Side-chain changes in a minibinder against a Parcubacteria four-helix bundle protein

The target was a four-helix bundle protein from the Parcubacteria group, or possibly one domain of it.

Target sequence: MSLAIEAAFQNKCYKKETLEKLRIKNSVLQNLLRTENELKIIEDKTYLRIAEQIMEISKMNNGWINYLTQKEP

The site was a broad, mostly helical surface where leucines, isoleucines and a tryptophan lay among charged and polar side chains. The binder had 86 residues and four helices.

Starting binder sequence: STLAEEIMELLAEVLPMDPDVPKEPVEKVFKKLASLSGTLYSAQQKLAEIMMKKFGGNGDEDDYIEKLANMSDEEFTELIRELKKS

Here is the predicted structure of the unmutated complex.
């Protein structure tokens, strides 16, 4: 088996695993931020700045997952 | 490491994966999280201290993160109610 074919296969598995980890970690961070904001550990403005980044990550991650799923079937 | 640091590591892994994915949005998010990393670290440490004081010091910081990861909206509401009691 050529190294190029093996590397391409490993890259696809790695992409999917990484995107799944990112989605999970992003969701946990959102819950952590909600807790910190509710307890007044972080201010509303700080919470909103970080929440915007969480939403951007979610959008990109969903797009990448959709791309990989569409390509596979 | 903090959740924010773990997310930044995963974003760095995503950047080289697909030439068709624009790198600029990923780099922008990475830079914004990095600029907020001190604030995120400090807030996470304060929350860990509160959780340990209210619910016991038997677990470490990672126990609270895993608990939050599996929490329903109903459980979250109850957690907040408990934390605000004192």
């Amino acid at each position: 088996m050529s190294l190029a074919i093996e590397a391409a296969f490993q890259n696809k598995c790695y992409k999917k695993e990484t995107l799944e980890k990112l989605r999970i970690k992003n969701s946990v961070l959102q819950n952590l931020l909600r807790t910190e904001n509710e307890l007044k550990i972080i201010e509303d403005k700080t919470y909103l700045r970080i929440a915007e980044q969480i939403m951007e990550i979610s959008k990109m991650n969903n797009g990448w997952i959709n791309y990989l799923t569409q390509k596979e079937p | 490491s903090t959740l924010a640091e773990e997310i930044m590591e995963l974003l760095a892994e995503v950047l080289p994966m697909d030439p068709d994915v624009p790198k600029e949005p990923v780099e922008k998010v990475f830079k914004k999280l990095a600029s907020l990393s001190g604030t995120l670290y400090s807030a996470q440490q304060k929350l860990a201290e509160i959780m340990m004081k209210k619910f016991g010091g038997n677990g470490d910081e990672d126990d609270y993160i895993e608990k939050l990861a599996n929490m329903s909206d109903e459980e979250f509401t109850e957690l907040i109610r408990e934390l605000k009691k004192s």

The structures and every effect on binding described here were computed rather than measured. Each variant was made from the best design so far, the template, and compared with it.

1. For Leu10Arg, the predicted consequence was weaker binding. In the binder's first helix, Leu10 had rested against target Lys21, Leu22 and Lys25, whereas arginine kept only Leu22. Leucine can use the hydrocarbon stems of lysines as a nonpolar surface, while arginine probably brought an unwelcome positive charge between them.

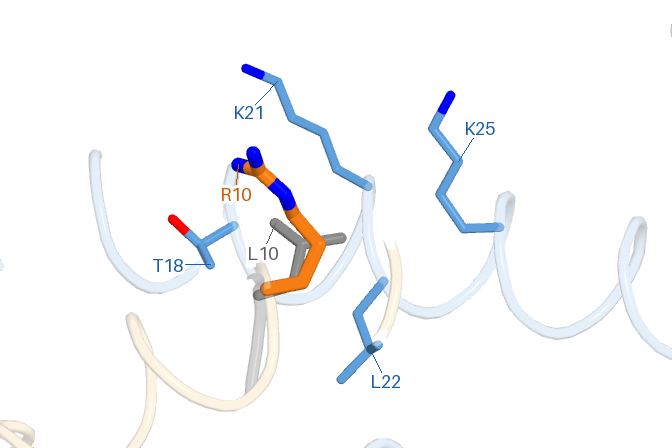
Leu10Arg, with the old side chain in gray, the new one in orange, and target Thr18, Lys21, Leu22 and Lys25 in blue. Here and below, any dashes link polar atoms that lie close in one sampled model; only those that persist from model to model count as bonds in the text.

2. The takeaway for Ala43Ser was that modelled binding held steady. Ala43, in the binder's second helix, had sat against target Glu36, and serine made a hydrogen bond to it. That bond may only have repaid the cost of taking the hydroxyl out of water. The template kept alanine.

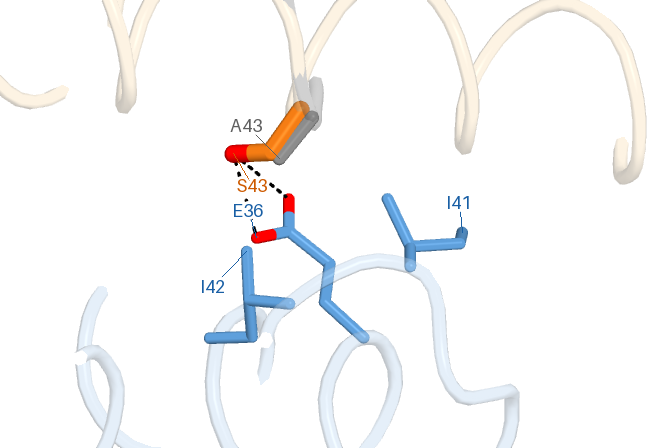
Ala43Ser beside target Glu36, Ile41 and Ile42.

3. Met17Val was likely a setback. From the binder's first helix, methionine had reached target Tyr14, Lys15 and Thr18, with a backbone hydrogen bond to Lys15. Valine retained only contact with Lys15, without the bond, and was presumably too short to span the patch.

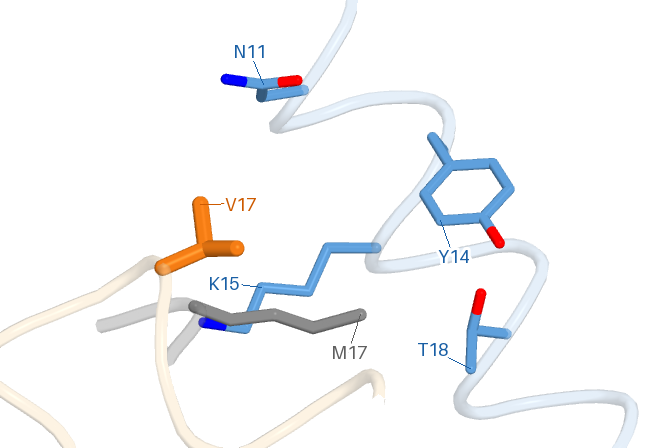
Met17Val with target Asn11, Tyr14, Lys15 and Thr18.

4. With Glu13Lys, computed binding stayed about the same. Glu13, in the binder's first helix, had hydrogen-bonded to target Tyr14 and leaned on both it and Thr18; lysine merely grazed them. Either those contacts mattered little or a new salt bridge from binder Asp18 to target Lys15 compensated. The change was not kept.

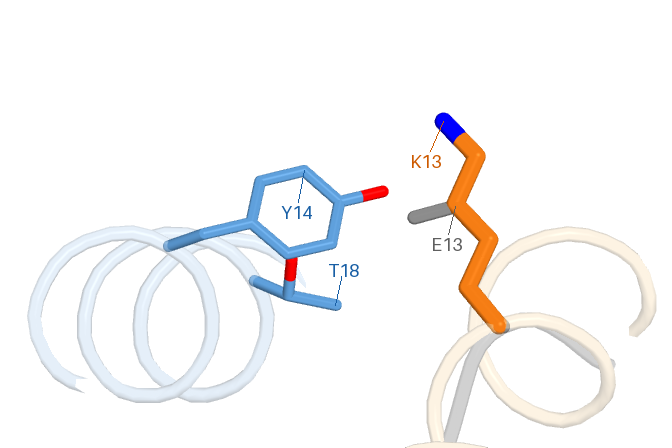
Glu13Lys opposite target Tyr14 and Thr18.

5. The verdict on Asp20Asn/Pro25Leu was that predicted binding deteriorated. Binder loop residue 20 exchanged a faint contact with target Tyr67 for one with Trp64. Early in the second helix, Pro25 had only brushed target Met60, while leucine settled against Glu56, Ile57 and Met60. The added contacts did not explain the result; losing the aspartate's charge or the proline's rigidity might have.

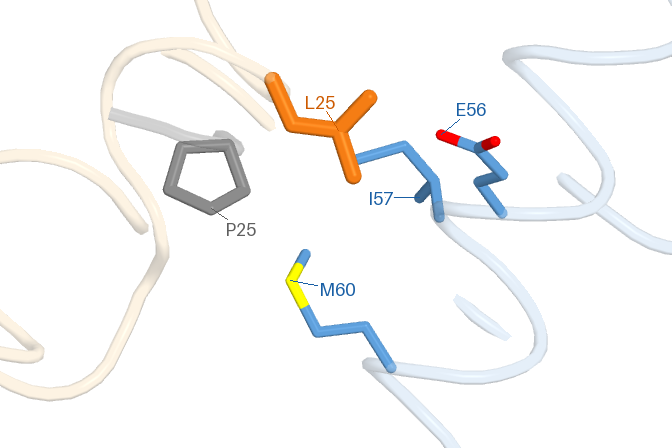
Pro25Leu near target Glu56, Ile57 and Met60.

6. Leu3Val was likely an improvement, and it became the template. Near the start of the binder's first helix, leucine had touched target Lys25, Val28 and Leu29. Valine kept the latter pair and traded Lys25 for Leu32, so its compact branch may have suited this wholly aliphatic patch better. Elsewhere, binder Asp18 gained a salt bridge to target Lys15, while binder Gln44 and Leu47 lost contact with target Leu32.

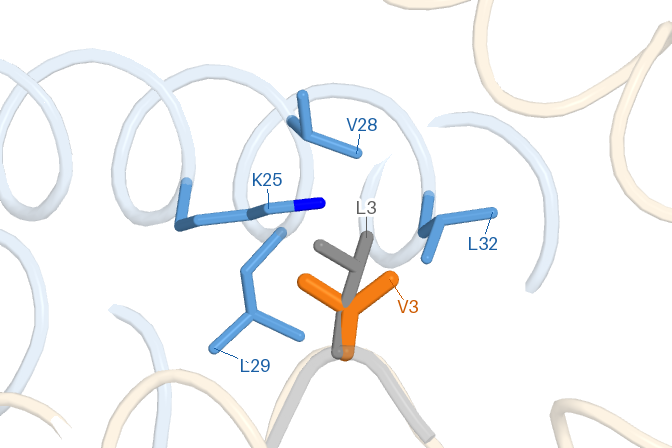
Leu3Val among target Lys25, Val28, Leu29 and Leu32.

7. Thr77Asp had little consequence for predicted binding. Thr77, in the binder's fourth helix, had no steady partner on the target, and aspartate only skimmed target Arg34. The charges were complementary but apparently too loosely engaged to matter, and threonine stayed.

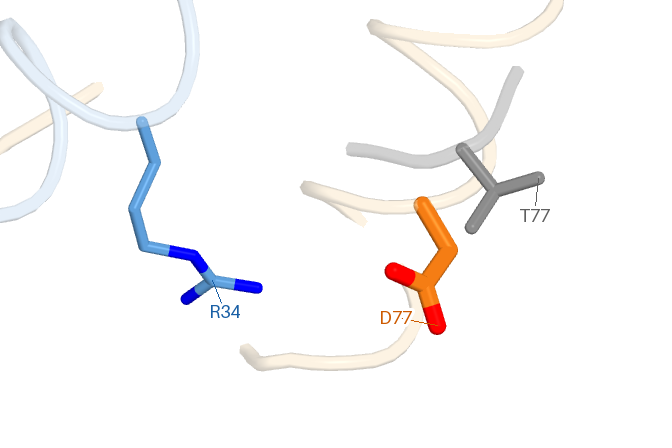
Thr77Asp and target Arg34.

8. For Leu40Phe, the takeaway was a decline in modelled binding. Leu40, in the binder's second helix, had met target Ile50, and phenylalanine reached Leu33 as well. However, binder Val26 lost target Trp64, and the salt bridge from binder Asp18 to target Lys15 disappeared. The bulkier ring may have shifted the way the binder sat.

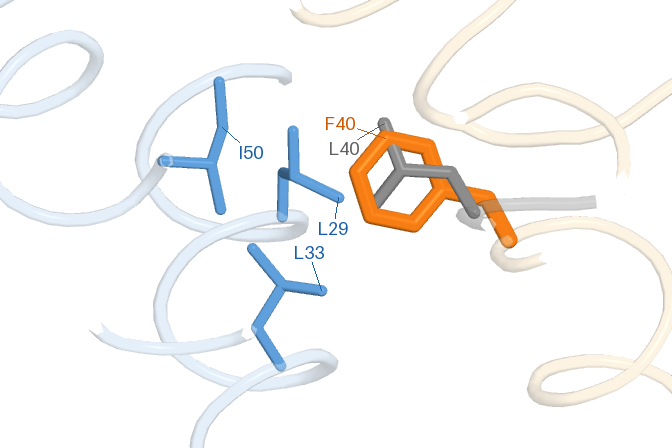
Leu40Phe facing target Leu29, Leu33 and Ile50.

9. Phe76Leu was likely a wash and was not carried forward. In the binder's fourth helix, phenylalanine had covered target Arg34 and Thr35, while leucine lay against Asn31 and Arg34. Target Arg34 also exchanged its salt bridge with binder Asp73 for a hydrogen bond with binder Thr77, suggesting a corner that could rearrange at little cost.

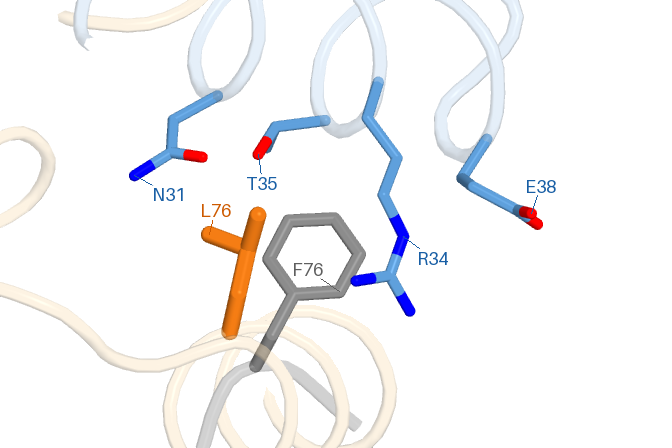
Phe76Leu alongside target Asn31, Arg34, Thr35 and Glu38.

10. With Leu11Gly, binding was predicted to worsen. Leu11, in the binder's first helix, had nestled against target Leu22, and glycine offered no lasting contact. Binder Leu10 also lost target Lys25. Removing the side chain probably left a hydrophobic gap, and glycine's flexibility may have loosened the helix.

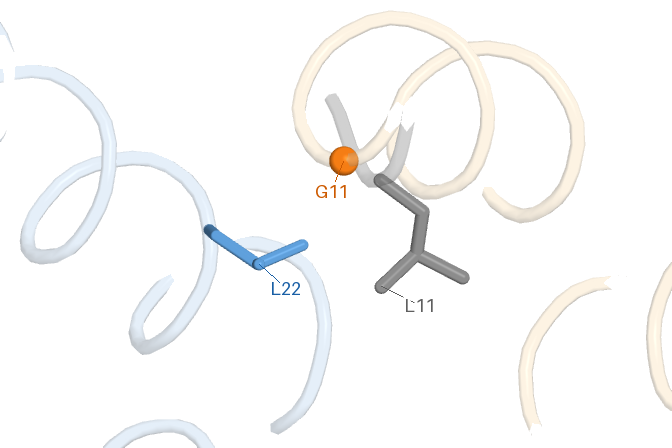
Leu11Gly next to target Leu22.

11. The verdict on Lys32Pro was that computed binding fell. Binder Lys32 had lain along target Gln53, whereas proline met Arg49, and binder Val26, Val29 and Leu33 all lost target contacts. Proline lacks the amide hydrogen needed within a helix, so it plausibly distorted this stretch of the second helix.

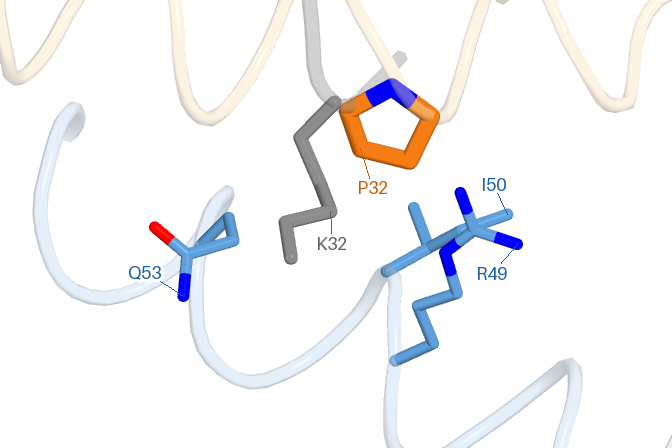
Lys32Pro with target Arg49, Ile50 and Gln53.

12. Glu13Ser/Leu36Ile was likely a step backward. Serine gave up the hydrogen bond to target Tyr14 and scarcely reached Thr18. In the binder's second helix, Leu36 had just grazed target Arg49 and Ile50, while isoleucine made fuller contact with Ile50. Both new residues favor helices less than those they replaced, which could have contributed, but their effects could not be separated.

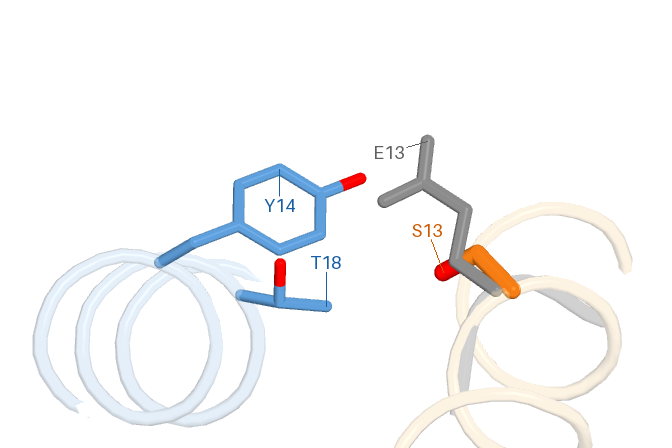
Glu13Ser near target Tyr14 and Thr18.

13. For Gln44Trp, the predicted consequence was far worse binding. Gln44, in the binder's second helix, had made a backbone hydrogen bond to target Glu36. With tryptophan, the binder could not be placed reliably, so there were no new contacts to interpret. The large indole may simply not have fitted between the helices.

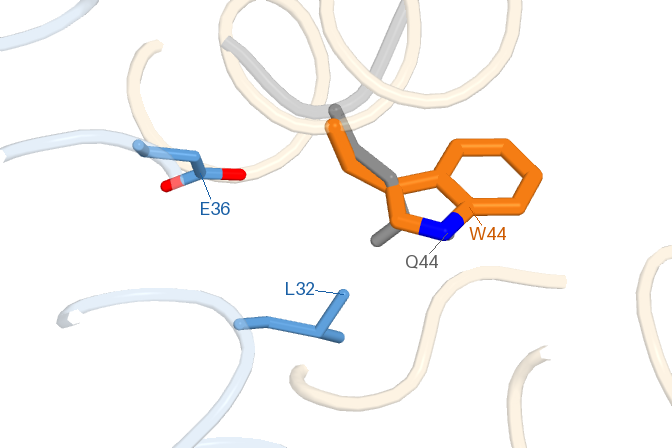
Gln44Trp with target Leu32 and Glu36.

14. The takeaway for Lys46Tyr/Leu83Ile was poorer modelled binding. Binder residue 46, in the second helix, still touched target Ile41, and residue 83, in the fourth, still touched target Leu39. Farther away, contacts reshuffled, and binder Met17 lost its backbone hydrogen bond to target Lys15. The local contacts offered no explanation, and neither change could be singled out.

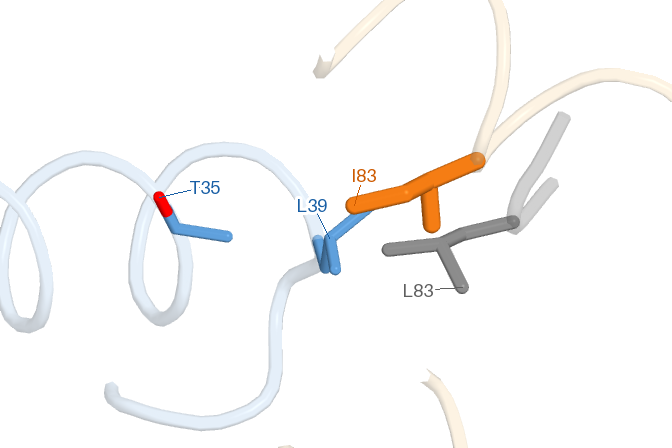
Leu83Ile beside target Thr35 and Leu39.

15. Lys28Arg/Val29Leu was likely a gain, and both changes joined Leu3Val in the template. In the binder's second helix, Lys28 had made no steady contact, but arginine lay against target Gln53 and formed a salt bridge with Glu56. Leucine kept valine's contact with target Ile57 and exchanged Met60 for Gln53. Binder Asp20 also gained a salt bridge to target Lys15. Charge pairing and longer hydrophobic reach may both have helped, though neither change was tried alone.

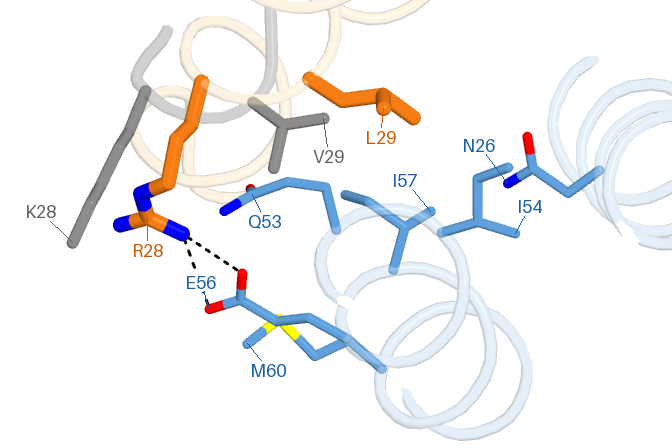
Lys28Arg/Val29Leu with target Asn26, Gln53, Ile54, Glu56, Ile57 and Met60.

16. With Glu13Lys/Pro25Leu, predicted binding weakened. Lysine again forfeited the hydrogen bond to target Tyr14. Binder Pro25 had by now settled against target Met60 and Trp64, and leucine moved over to Glu56 and Ile57 as the preceding binder loop lost contacts with target Leu19, Trp64 and Tyr67. Glu13Lys had been neutral on an earlier template, so suspicion fell on Pro25Leu, although that change was never isolated.

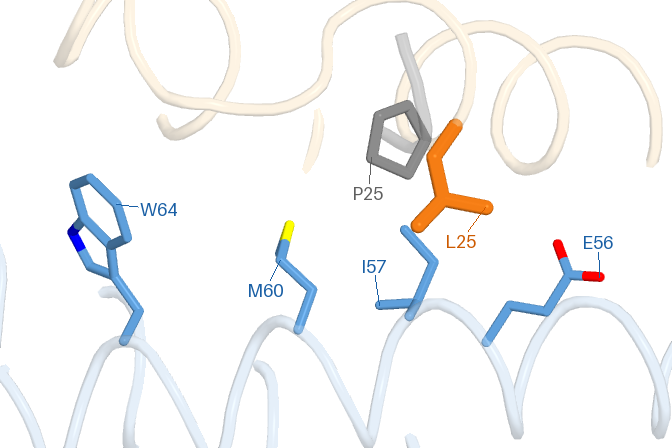
Pro25Leu opposite target Glu56, Ile57, Met60 and Trp64.

The best design was variant 15, carrying Leu3Val/Lys28Arg/Val29Leu. It was predicted to bind far better than the starting design, and its interface was modelled with confidence.

Final binder sequence: STVAEEIMELLAEVLPMDPDVPKEPVERLFKKLASLSGTLYSAQQKLAEIMMKKFGGNGDEDDYIEKLANMSDEEFTELIRELKKS

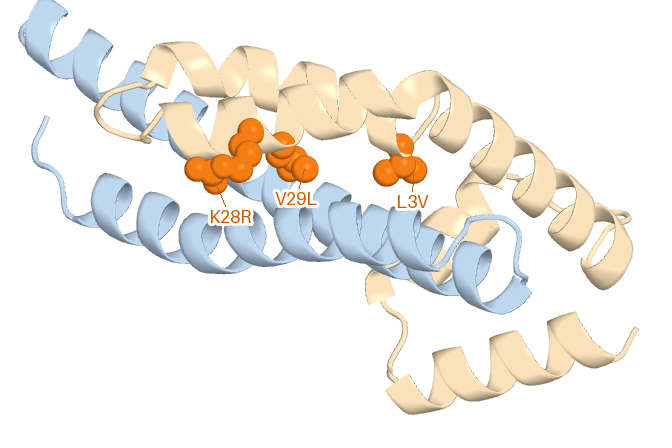
The whole final complex, with the target in pale blue, the binder in pale orange and the side chains that differ from the start as orange spheres.

The predictions favored a binder that laid well-fitted hydrophobic side chains along the target's helices. In its first helix, that meant compact Val3 against target Val28, Leu29 and Leu32, leucines at 10 and 11 around target Leu22, and long Met17 reaching target Lys15 and Thr18. In its second, they favored Arg28 together with Leu29 at target Gln53, Glu56 and Ile57, leucine over phenylalanine at 40 against target Ile50, and probably Pro25 beside target Trp64. Binder positions 13, 43, 76 and 77 tolerated the single changes tried, without predicted benefit. The things to avoid were positive charge at binder position 10, shortened side chains at 11 and 17, proline within the helix at 32, and aromatic bulk at 40 and especially 44.